A surface made mostly of alanine, valine and proline gives a binder little to grip: the side chains are short and cannot form hydrogen bonds. That was the problem posed by this site on a bacterial copper chaperone, where small nonpolar residues on helices and loops lay among several acidic side chains and an arginine. A nanobody had to cover the nonpolar surface while accommodating both kinds of charge.

Target sequence: MEQIKMRINGMHCGKCVSSVETVLKAMPGVEVEKVEQGEAVIRRDPQAAPDEVIRDALAARGFDLVRSGG

Starting nanobody: QVQLVESGGGLVQAGGSLRLSCAASGYTSSIFWTGWYRQAPGKERELVAGIYSRSGRKYYADSVKGRFTISRDNAKNTVYLQMNSLKPEDTAVYYCAALDITADPKSYWGQGTQVTVSS

In silico complex, binder last:
């Protein structure tokens, strides 16, 4: 697993933060370290949870993954 | 809102093959991920293989790579796990699970199907 830091648009309130956290925790191969307004830090298996899949999961909930990386 | 029914388990000799099926019904358009998990007696449930609905991207645990193949038939709302070159270590209850990530992300689980591999 590797740690990545993400910038996420659309995460404006506590309920939005909880929604992002819940989606990320539900994904196989993802461990959530921190979620706060506009930002998430996770550890992930890049084969199980590549950036494309994480972006698609967030987009399905109305959140836009702007940037990701270590 | 989503029901999952597994089938295809059974008793097989080492080196043999089985194909598991996971048929989904209900509000299946919201399914984001479908995966196969297994749990052997005295062990924790582990993810074996999975498939993402939109991209079709597949995942396999290292212990099954090259032996197991996951596939999906969209017309039948069914996900298959083809298990080849089976080993006694593959003996477990196999569960199908689907992840719905709409308003309240939720996992749906089947009841499980027993796979027993004898030497």
């Amino acid at each position: 697993m590797e740690q990545i830091k993400m910038r996420i648009n659309g995460m404006h309130c506590g309920k939005c933060v909880s929604s992002v956290e819940t989606v990320l925790k539900a994904m196989p191969g993802v461990e959530v370290e921190k979620v706060e307004q506009g930002e998430a830090v996770i550890r992930r298996d890049p084969q199980a949870a590549p950036d494309e899949v994480i972006r698609d999961a967030l987009a399905a909930r109305g959140f836009d993954l702007v940037r990701s990386g270590g | 809102q989503v029901q999952l029914v597994e089938s295809g388990g059974g008793l097989v000799q080492a080196g043999g093959s089985l194909r598991l099926s996971c048929a989904a019904s209900g509000y299946t358009s919201s399914i984001f991920w479908t995966g196969w998990y297994r749990q052997a007696p005295g062990k924790e449930r582990e993810l074996v293989a999975g498939i993402y609905s939109r991209s079709g991207r597949k995942y396999y645990a290292d212990s099954v790579k090259g032996r197991f193949t996951i596939s999906r038939d969209n017309a039948k709302n069914t996900v298959y796990l083809q298990m080849n070159s089976l080993k006694p270590e593959d003996t477990a209850v196999y569960y199908c699970a689907a992840l719905d990530i709409t308003a309240d992300p939720k996992s749906y689980w089947g009841q499980g199907t027993q796979v027993t591999v004898s030497s």

All structures here were predicted, and every effect on binding was judged from those models rather than measured. Residues are numbered sequentially along each chain, not by an antibody scheme.

In the starting model, CDR1 lay against target Pro28 and the helix carrying Val53 and Ala57. CDR2 met the target from Gln47 to Val53, and framework Lys65 hydrogen-bonded to target Gln47. CDR3 spanned two target helices, from Thr22 and Ala26 to Arg61. Each round altered the parent, meaning the best design so far.

## Round 1: Y59R

Binder Tyr59, in CDR2, rested on target Gln47 and Ala48. With arginine there, predicted binding was essentially unchanged, and the parent was kept. Arg59 reached target Pro50 and formed a salt bridge with Glu52, but the pose shifted and binder Tyr52 lost its hydrogen bond to the backbone of target Ala48. Gains and losses may have cancelled.

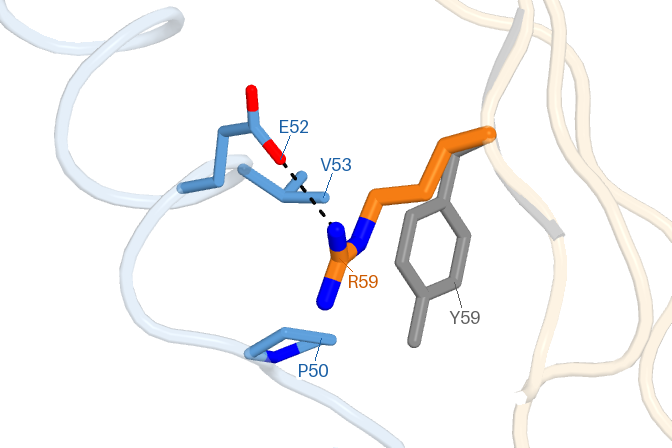
Y59R near target Pro50, Glu52 and Val53 (blue), with the old side chain gray, the new one orange and the old binder laid onto the new pose. Each close-up shows one of several predicted models, with close polar atoms joined by dashes; the text follows the consensus of the predictions, so the two can differ.

## Round 2: L99Y and T102D

In CDR3, Leu99 touched target Ala26, and the backbone of Thr102 hydrogen-bonded to target Arg61. The two substitutions were predicted to impair binding. The nanobody could no longer be placed reliably, so neither could be singled out as the cause.

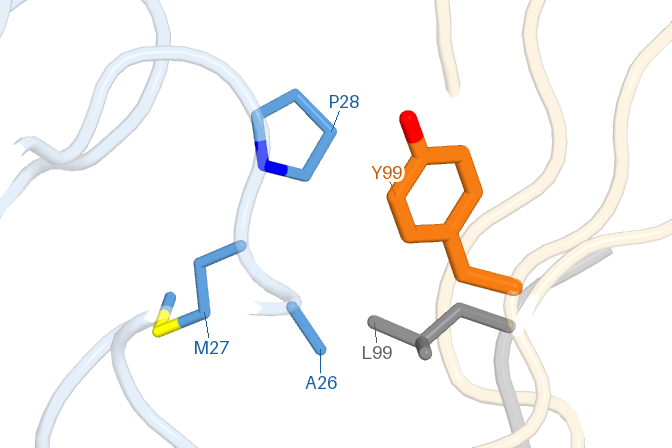
L99Y beside target Ala26, Met27 and Pro28.

## Round 3: F32L

The ring of Phe32, in CDR1, lay across target Val53, Asp56 and Ala57. The leucine variant was expected to be a weaker binder. Its binding pose was uncertain. Leucine is still hydrophobic, but perhaps could not replace a flat ring against the helix.

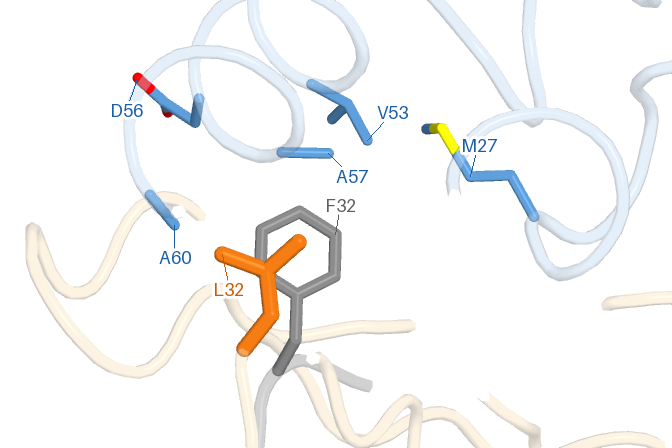
F32L with target Met27, Val53, Asp56, Ala57 and Ala60.

## Round 4: F32I

Isoleucine, a β-branched residue, next replaced binder Phe32 over the same three target residues. Predicted binding was reduced. Ile32 retained only the contact with target Ala57, suggesting that it covered too little of the helix.

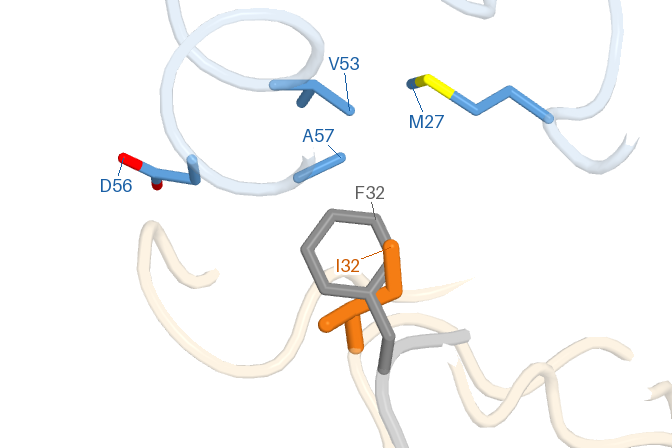
F32I with target Met27, Val53, Asp56 and Ala57.

## Round 5: F32N and A103D

Binder Phe32, on the target helix, became asparagine, while CDR3 Ala103, whose backbone hydrogen-bonded to target Arg61, became aspartate. The pair was predicted to destabilize the complex. Asp103 made a salt bridge with Arg61, but Asn32 had no consistent partner. The pose also moved, separating binder Tyr52 from target Ala48 and Val53 and bringing framework Glu44 near the like-charged target Asp45. One new ion pair apparently could not offset all this.

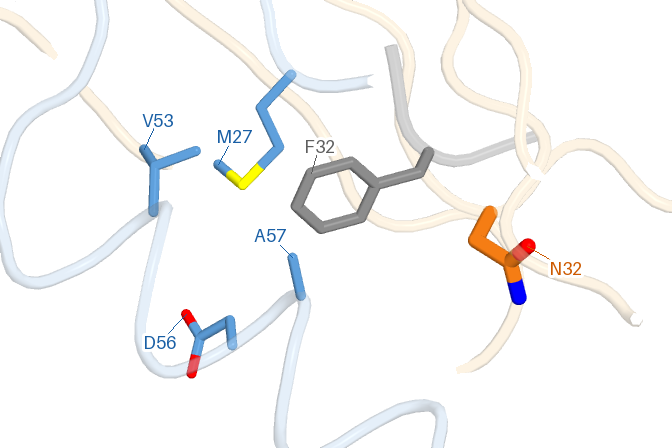
F32N with target Met27, Val53, Asp56 and Ala57.

## Round 6: R54N

Arg54, in CDR2, only grazed target Asp56. Substituting asparagine left predicted binding about the same, and the change was not kept. Asn54 made no persistent contact, so the marginal arginine contact had probably contributed little.

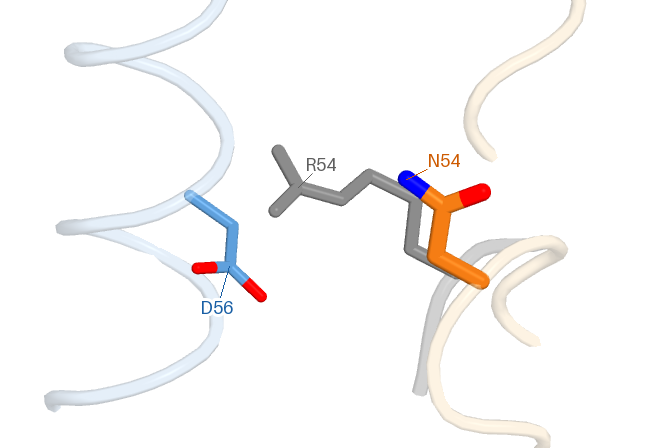
R54N and target Asp56.

## Round 7: F32M

Flexible methionine took the place of binder Phe32, which had covered target Val53, Asp56 and Ala57. This was predicted to impair binding. No dependable pose emerged, again suggesting that hydrophobicity alone was insufficient here.

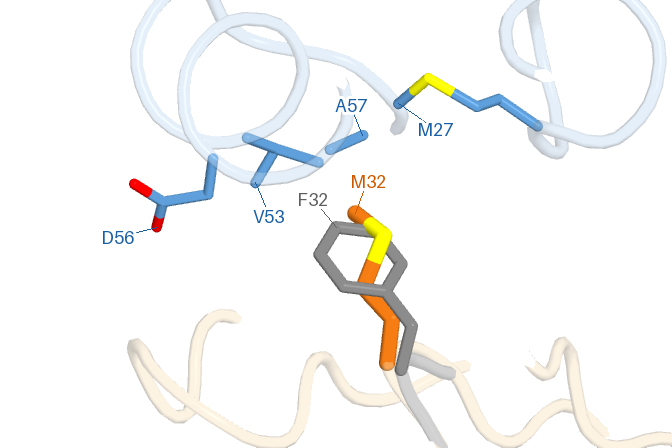
F32M with target Met27, Val53, Asp56 and Ala57.

## Round 8: P105M

Pro105, in CDR3, sat against target Thr22, Val23 and Arg61. With methionine, predicted binding was effectively unchanged, and proline stayed. Met105 kept the first two contacts and exchanged Arg61 for target Ala26. Binder Ala103 lost its hydrogen bond to Arg61, and binder Phe32 lost touch with target Val53, which may have balanced the new packing.

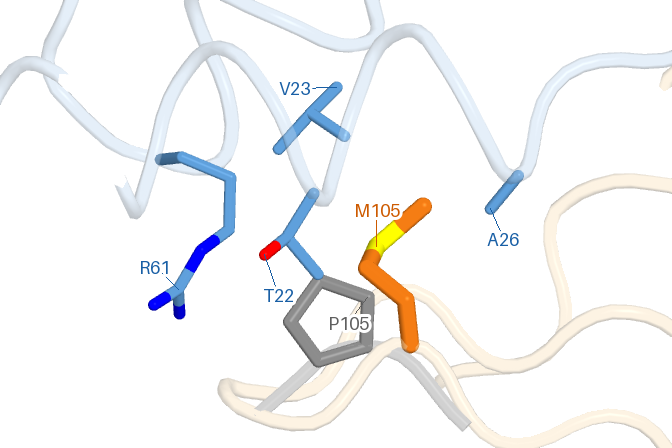
P105M among target Thr22, Val23, Ala26 and Arg61.

## Round 9: S55T and D104Q

CDR2 Ser55 brushed target Glu52 and Val53, and CDR3 Asp104 brushed target Arg61. The substitutions made no clear difference to predicted binding and were not retained. Both new residues remained peripheral, Thr55 near target Glu52 and Asp56, and Gln104 near Arg61. Binder Arg54 gained a salt bridge with Asp56, without evident net benefit.

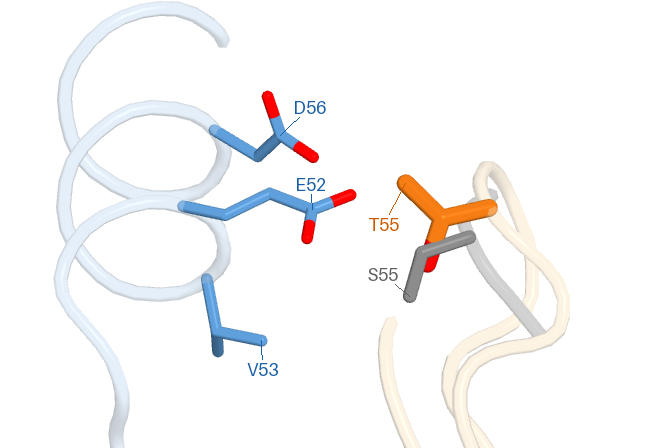
S55T near target Glu52, Val53 and Asp56.

## Round 10: R54K and A103Y

Binder Arg54 lay at the edge of target Asp56, and binder Ala103 held target Arg61 through its backbone. Lysine and tyrosine at these positions were predicted to improve binding, and this design became the parent. Lys54 still only skimmed Asp56, and Tyr103 kept the same backbone hydrogen bond. The contacts did not explain the gain, and neither substitution was tested alone.

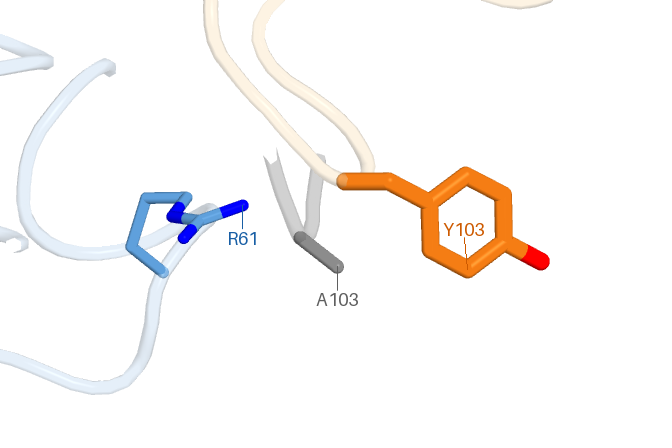
A103Y beside target Arg61.

## Round 11: I101V

Ile101, in CDR3, pressed against target Ala57 and Ala60. Shortening it to valine was predicted to destabilize the complex severely. The model gave no trustworthy pose. Since alanines project so little, the binder probably had to supply the reach, making even one carbon matter.

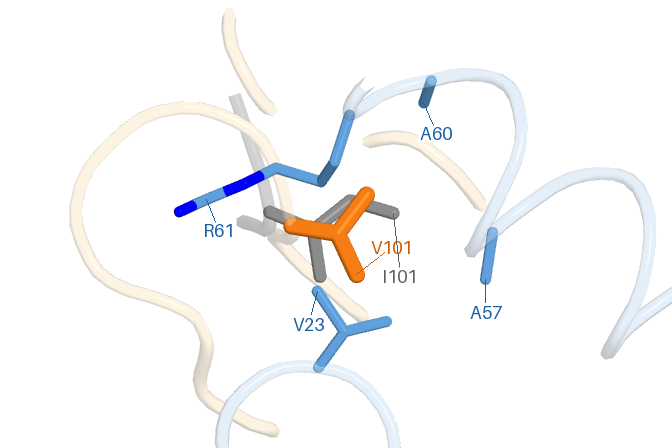
I101V with target Val23, Ala57, Ala60 and Arg61.

## Round 12: Y59W

Binder Tyr59, lying on target Gln47 and Ala48, was enlarged to tryptophan. The variant was expected to be a weaker binder. Trp59 touched the same two residues, so the larger ring found no new partner, and the contacts left the decline unexplained.

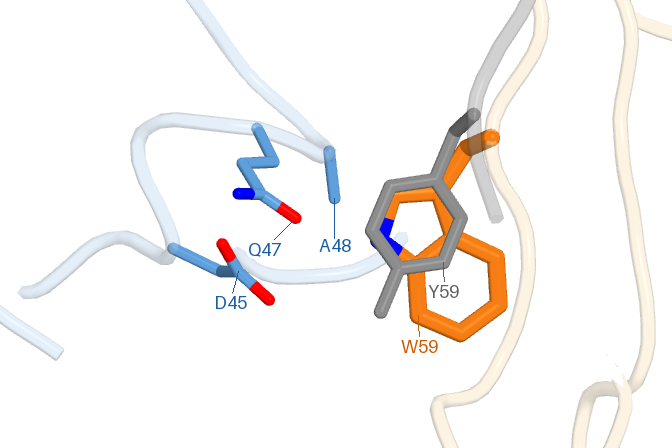
Y59W beside target Asp45, Gln47 and Ala48.

## Round 13: F32Y

This substitution added a hydroxyl to binder Phe32, the ring over target Val53, Asp56 and Ala57. Predicted binding was sharply reduced. The pose was too uncertain to read, but the hydroxyl may have lacked room or a hydrogen-bonding partner. Together with the earlier substitutions here, this suggested a need for a ring both flat and wholly nonpolar.

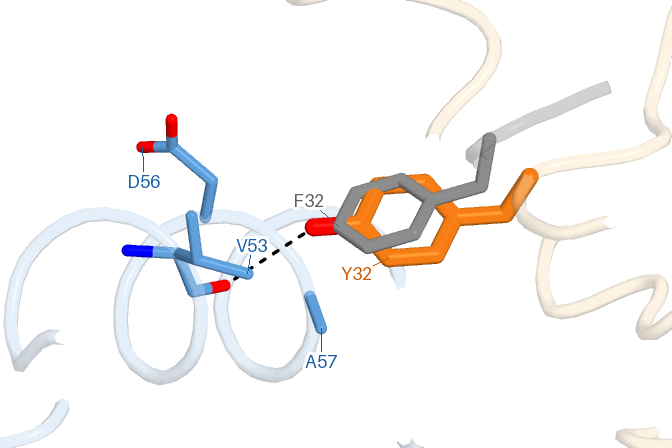
F32Y with target Val53, Asp56 and Ala57.

## Round 14: K58I

Lys58, in CDR2, had no lasting contact with the target. Replacing it with isoleucine was predicted to stabilize the complex, and the substitution joined R54K and A103Y in the parent. Ile58 did not engage the target either, and binder Phe32 lost its contact with target Val53, so the interface offered no explanation. A β-branched residue might have steadied the strand carrying binder Arg57 and Tyr59.

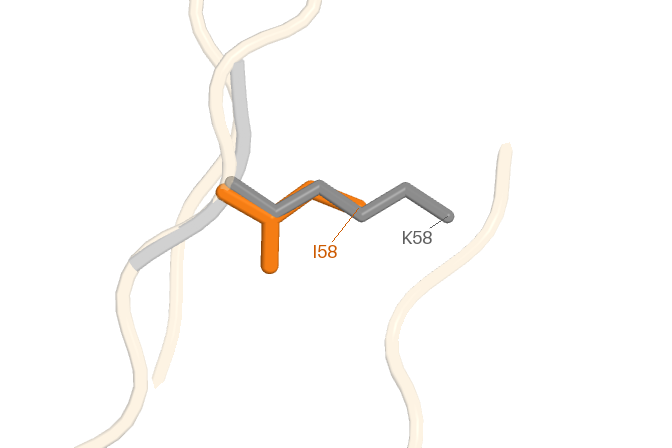
K58I, with no target residue close enough to be drawn.

## Round 15: W33M and Y103D

Trp33, in CDR1, leaned on target Pro28, while the backbone of binder Tyr103 bonded to target Arg61. The double substitution was predicted to impair binding. Met33 still met Pro28, and Asp103 formed a salt bridge with Arg61 in place of the backbone bond. Nearby packing was redistributed: binder Leu99 moved from target Ala26 to Pro28, and binder Ile101 lost target Ala60. That disturbance may have outweighed the charge pairing, though it could not be assigned to either substitution.

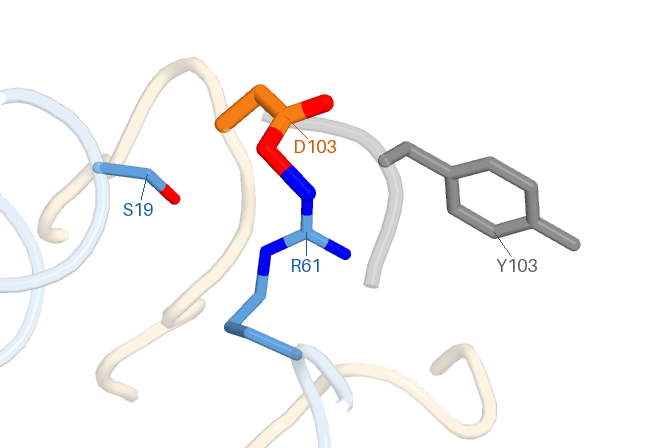
Y103D near target Ser19 and Arg61, with the old binder laid onto the new pose.

## Round 16: L99F and P105V

In CDR3, Leu99 contacted target Ala26, and Pro105 contacted target Thr22, Val23 and Arg61. With both replaced, the design was expected to be a much weaker binder. Phe99 made only glancing contact with target Ala26 and Pro28, Val105 kept only Thr22, and binder Thr102 lost its backbone hydrogen bond to Arg61. The loop as a whole seemed to fit less closely.

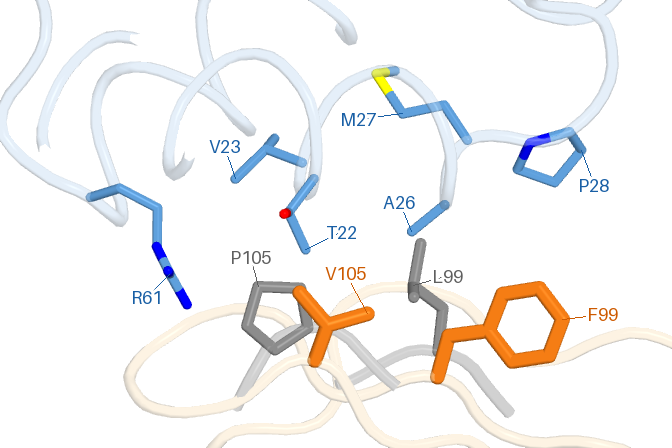
P105V and L99F with target Thr22, Val23, Ala26, Pro28 and Arg61.

## Round 17: W33F and Y52L

Binder Trp33 lay on target Pro28. CDR2 Tyr52 touched target Val53 and hydrogen-bonded to the backbone of target Ala48. Predicted binding was greatly reduced by the two substitutions. In a shifted pose, Phe33 moved to Val53, and Leu52, whose side chain cannot hydrogen-bond, moved to target Asp56. Binder Lys54 and Tyr59 lost contacts, and framework Glu44 approached the acidic target Asp45. Losing the tyrosine's hydrogen bond may have let the nanobody slide.

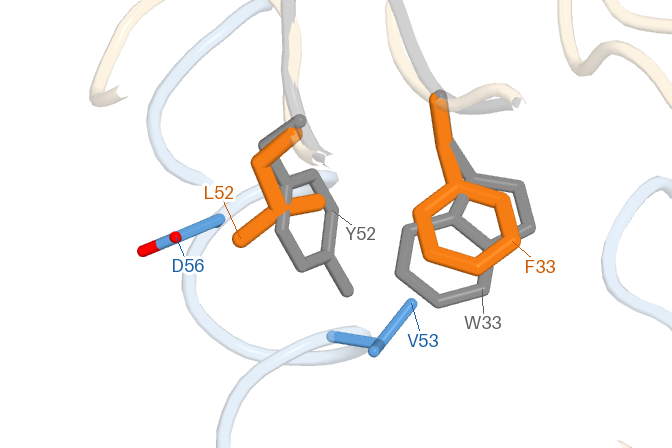
Y52L and W33F near target Val53 and Asp56, with the old binder laid onto the new pose.

## Round 18: S55Y and R57D

In CDR2, Ser55 lightly touched target Glu52, Val53 and Asp56, while Arg57 rested on target Pro50 and formed a salt bridge with Glu52. The pair of substitutions was predicted to destabilize the complex strongly. No reliable pose remained. Repulsion between Asp57 and the target's acidic residues was a plausible cause, although crowding by Tyr55 could also have contributed.

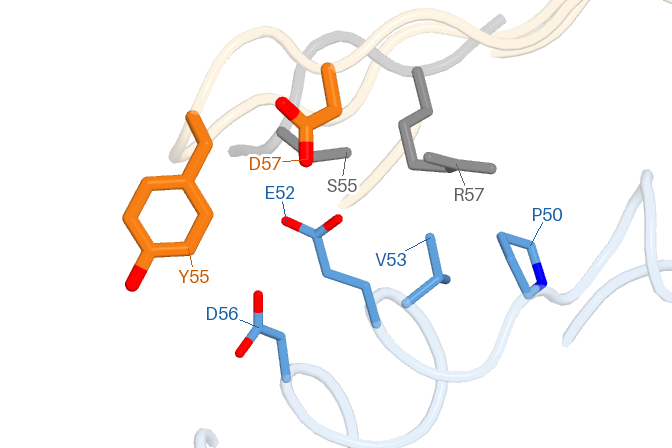
R57D and S55Y with target Pro50, Glu52, Val53 and Asp56.

## Round 19: W33F

Binder Trp33, on target Pro28, became phenylalanine, this time with binder Tyr52 intact. The substitution was predicted to improve binding and was carried forward. Phe33 stayed on Pro28, where the smaller ring may have fitted more comfortably. This suggested that the loss in round 17 came from Y52L, alone or in combination with W33F.

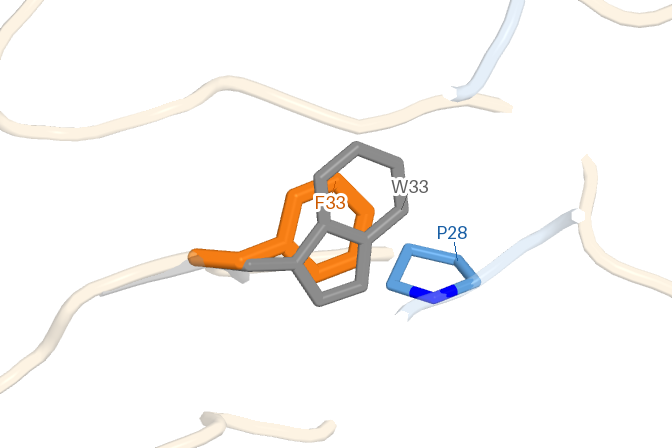
W33F beside target Pro28.

## The resulting design

The best design carried W33F, R54K, K58I and A103Y. It was expected to be a much stronger binder than the starting nanobody, although its interface was modelled with only moderate confidence.

Final sequence: QVQLVESGGGLVQAGGSLRLSCAASGYTSSIFFTGWYRQAPGKERELVAGIYSKSGRIYYADSVKGRFTISRDNAKNTVYLQMNSLKPEDTAVYYCAALDITYDPKSYWGQGTQVTVSS

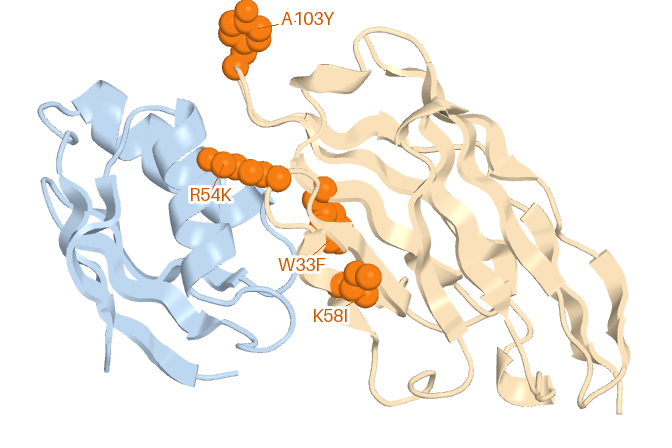
The whole final complex, with the target pale blue, the binder pale orange and the side chains that differ from the start as orange spheres.

## What the predictions favored

The predictions favored closely sized nonpolar side chains over the target's small residues. Binder Phe32, on target Asp56 and Ala57, outperformed every aliphatic, polar or hydroxylated replacement tried. Binder Ile101, on target Ala57 and Ala60, did not tolerate shortening, and binder position 33 did better with phenylalanine than tryptophan against target Pro28. Binder Leu99 and Pro105 covered target Thr22, Val23 and Ala26, with methionine tolerated at 105.

Around this core, the favored designs kept binder Tyr52 bonded to the backbone of target Ala48, binder Arg57 paired with target Glu52, binder Lys65 bonded to target Gln47, and a CDR3 backbone hydrogen bond to target Arg61. Binder position 59 accepted tyrosine or arginine better than tryptophan. Lys54 with Tyr103, and separately Ile58, improved the nanobody's predicted binding for reasons the contacts did not reveal.

On the less direct evidence of paired substitutions, the predictions argued against removing the binder's tyrosine at 52, placing an acid at 57, or combining Phe99 with Val105. They also gave no support to trading existing packing or hydrogen bonds for a new salt bridge.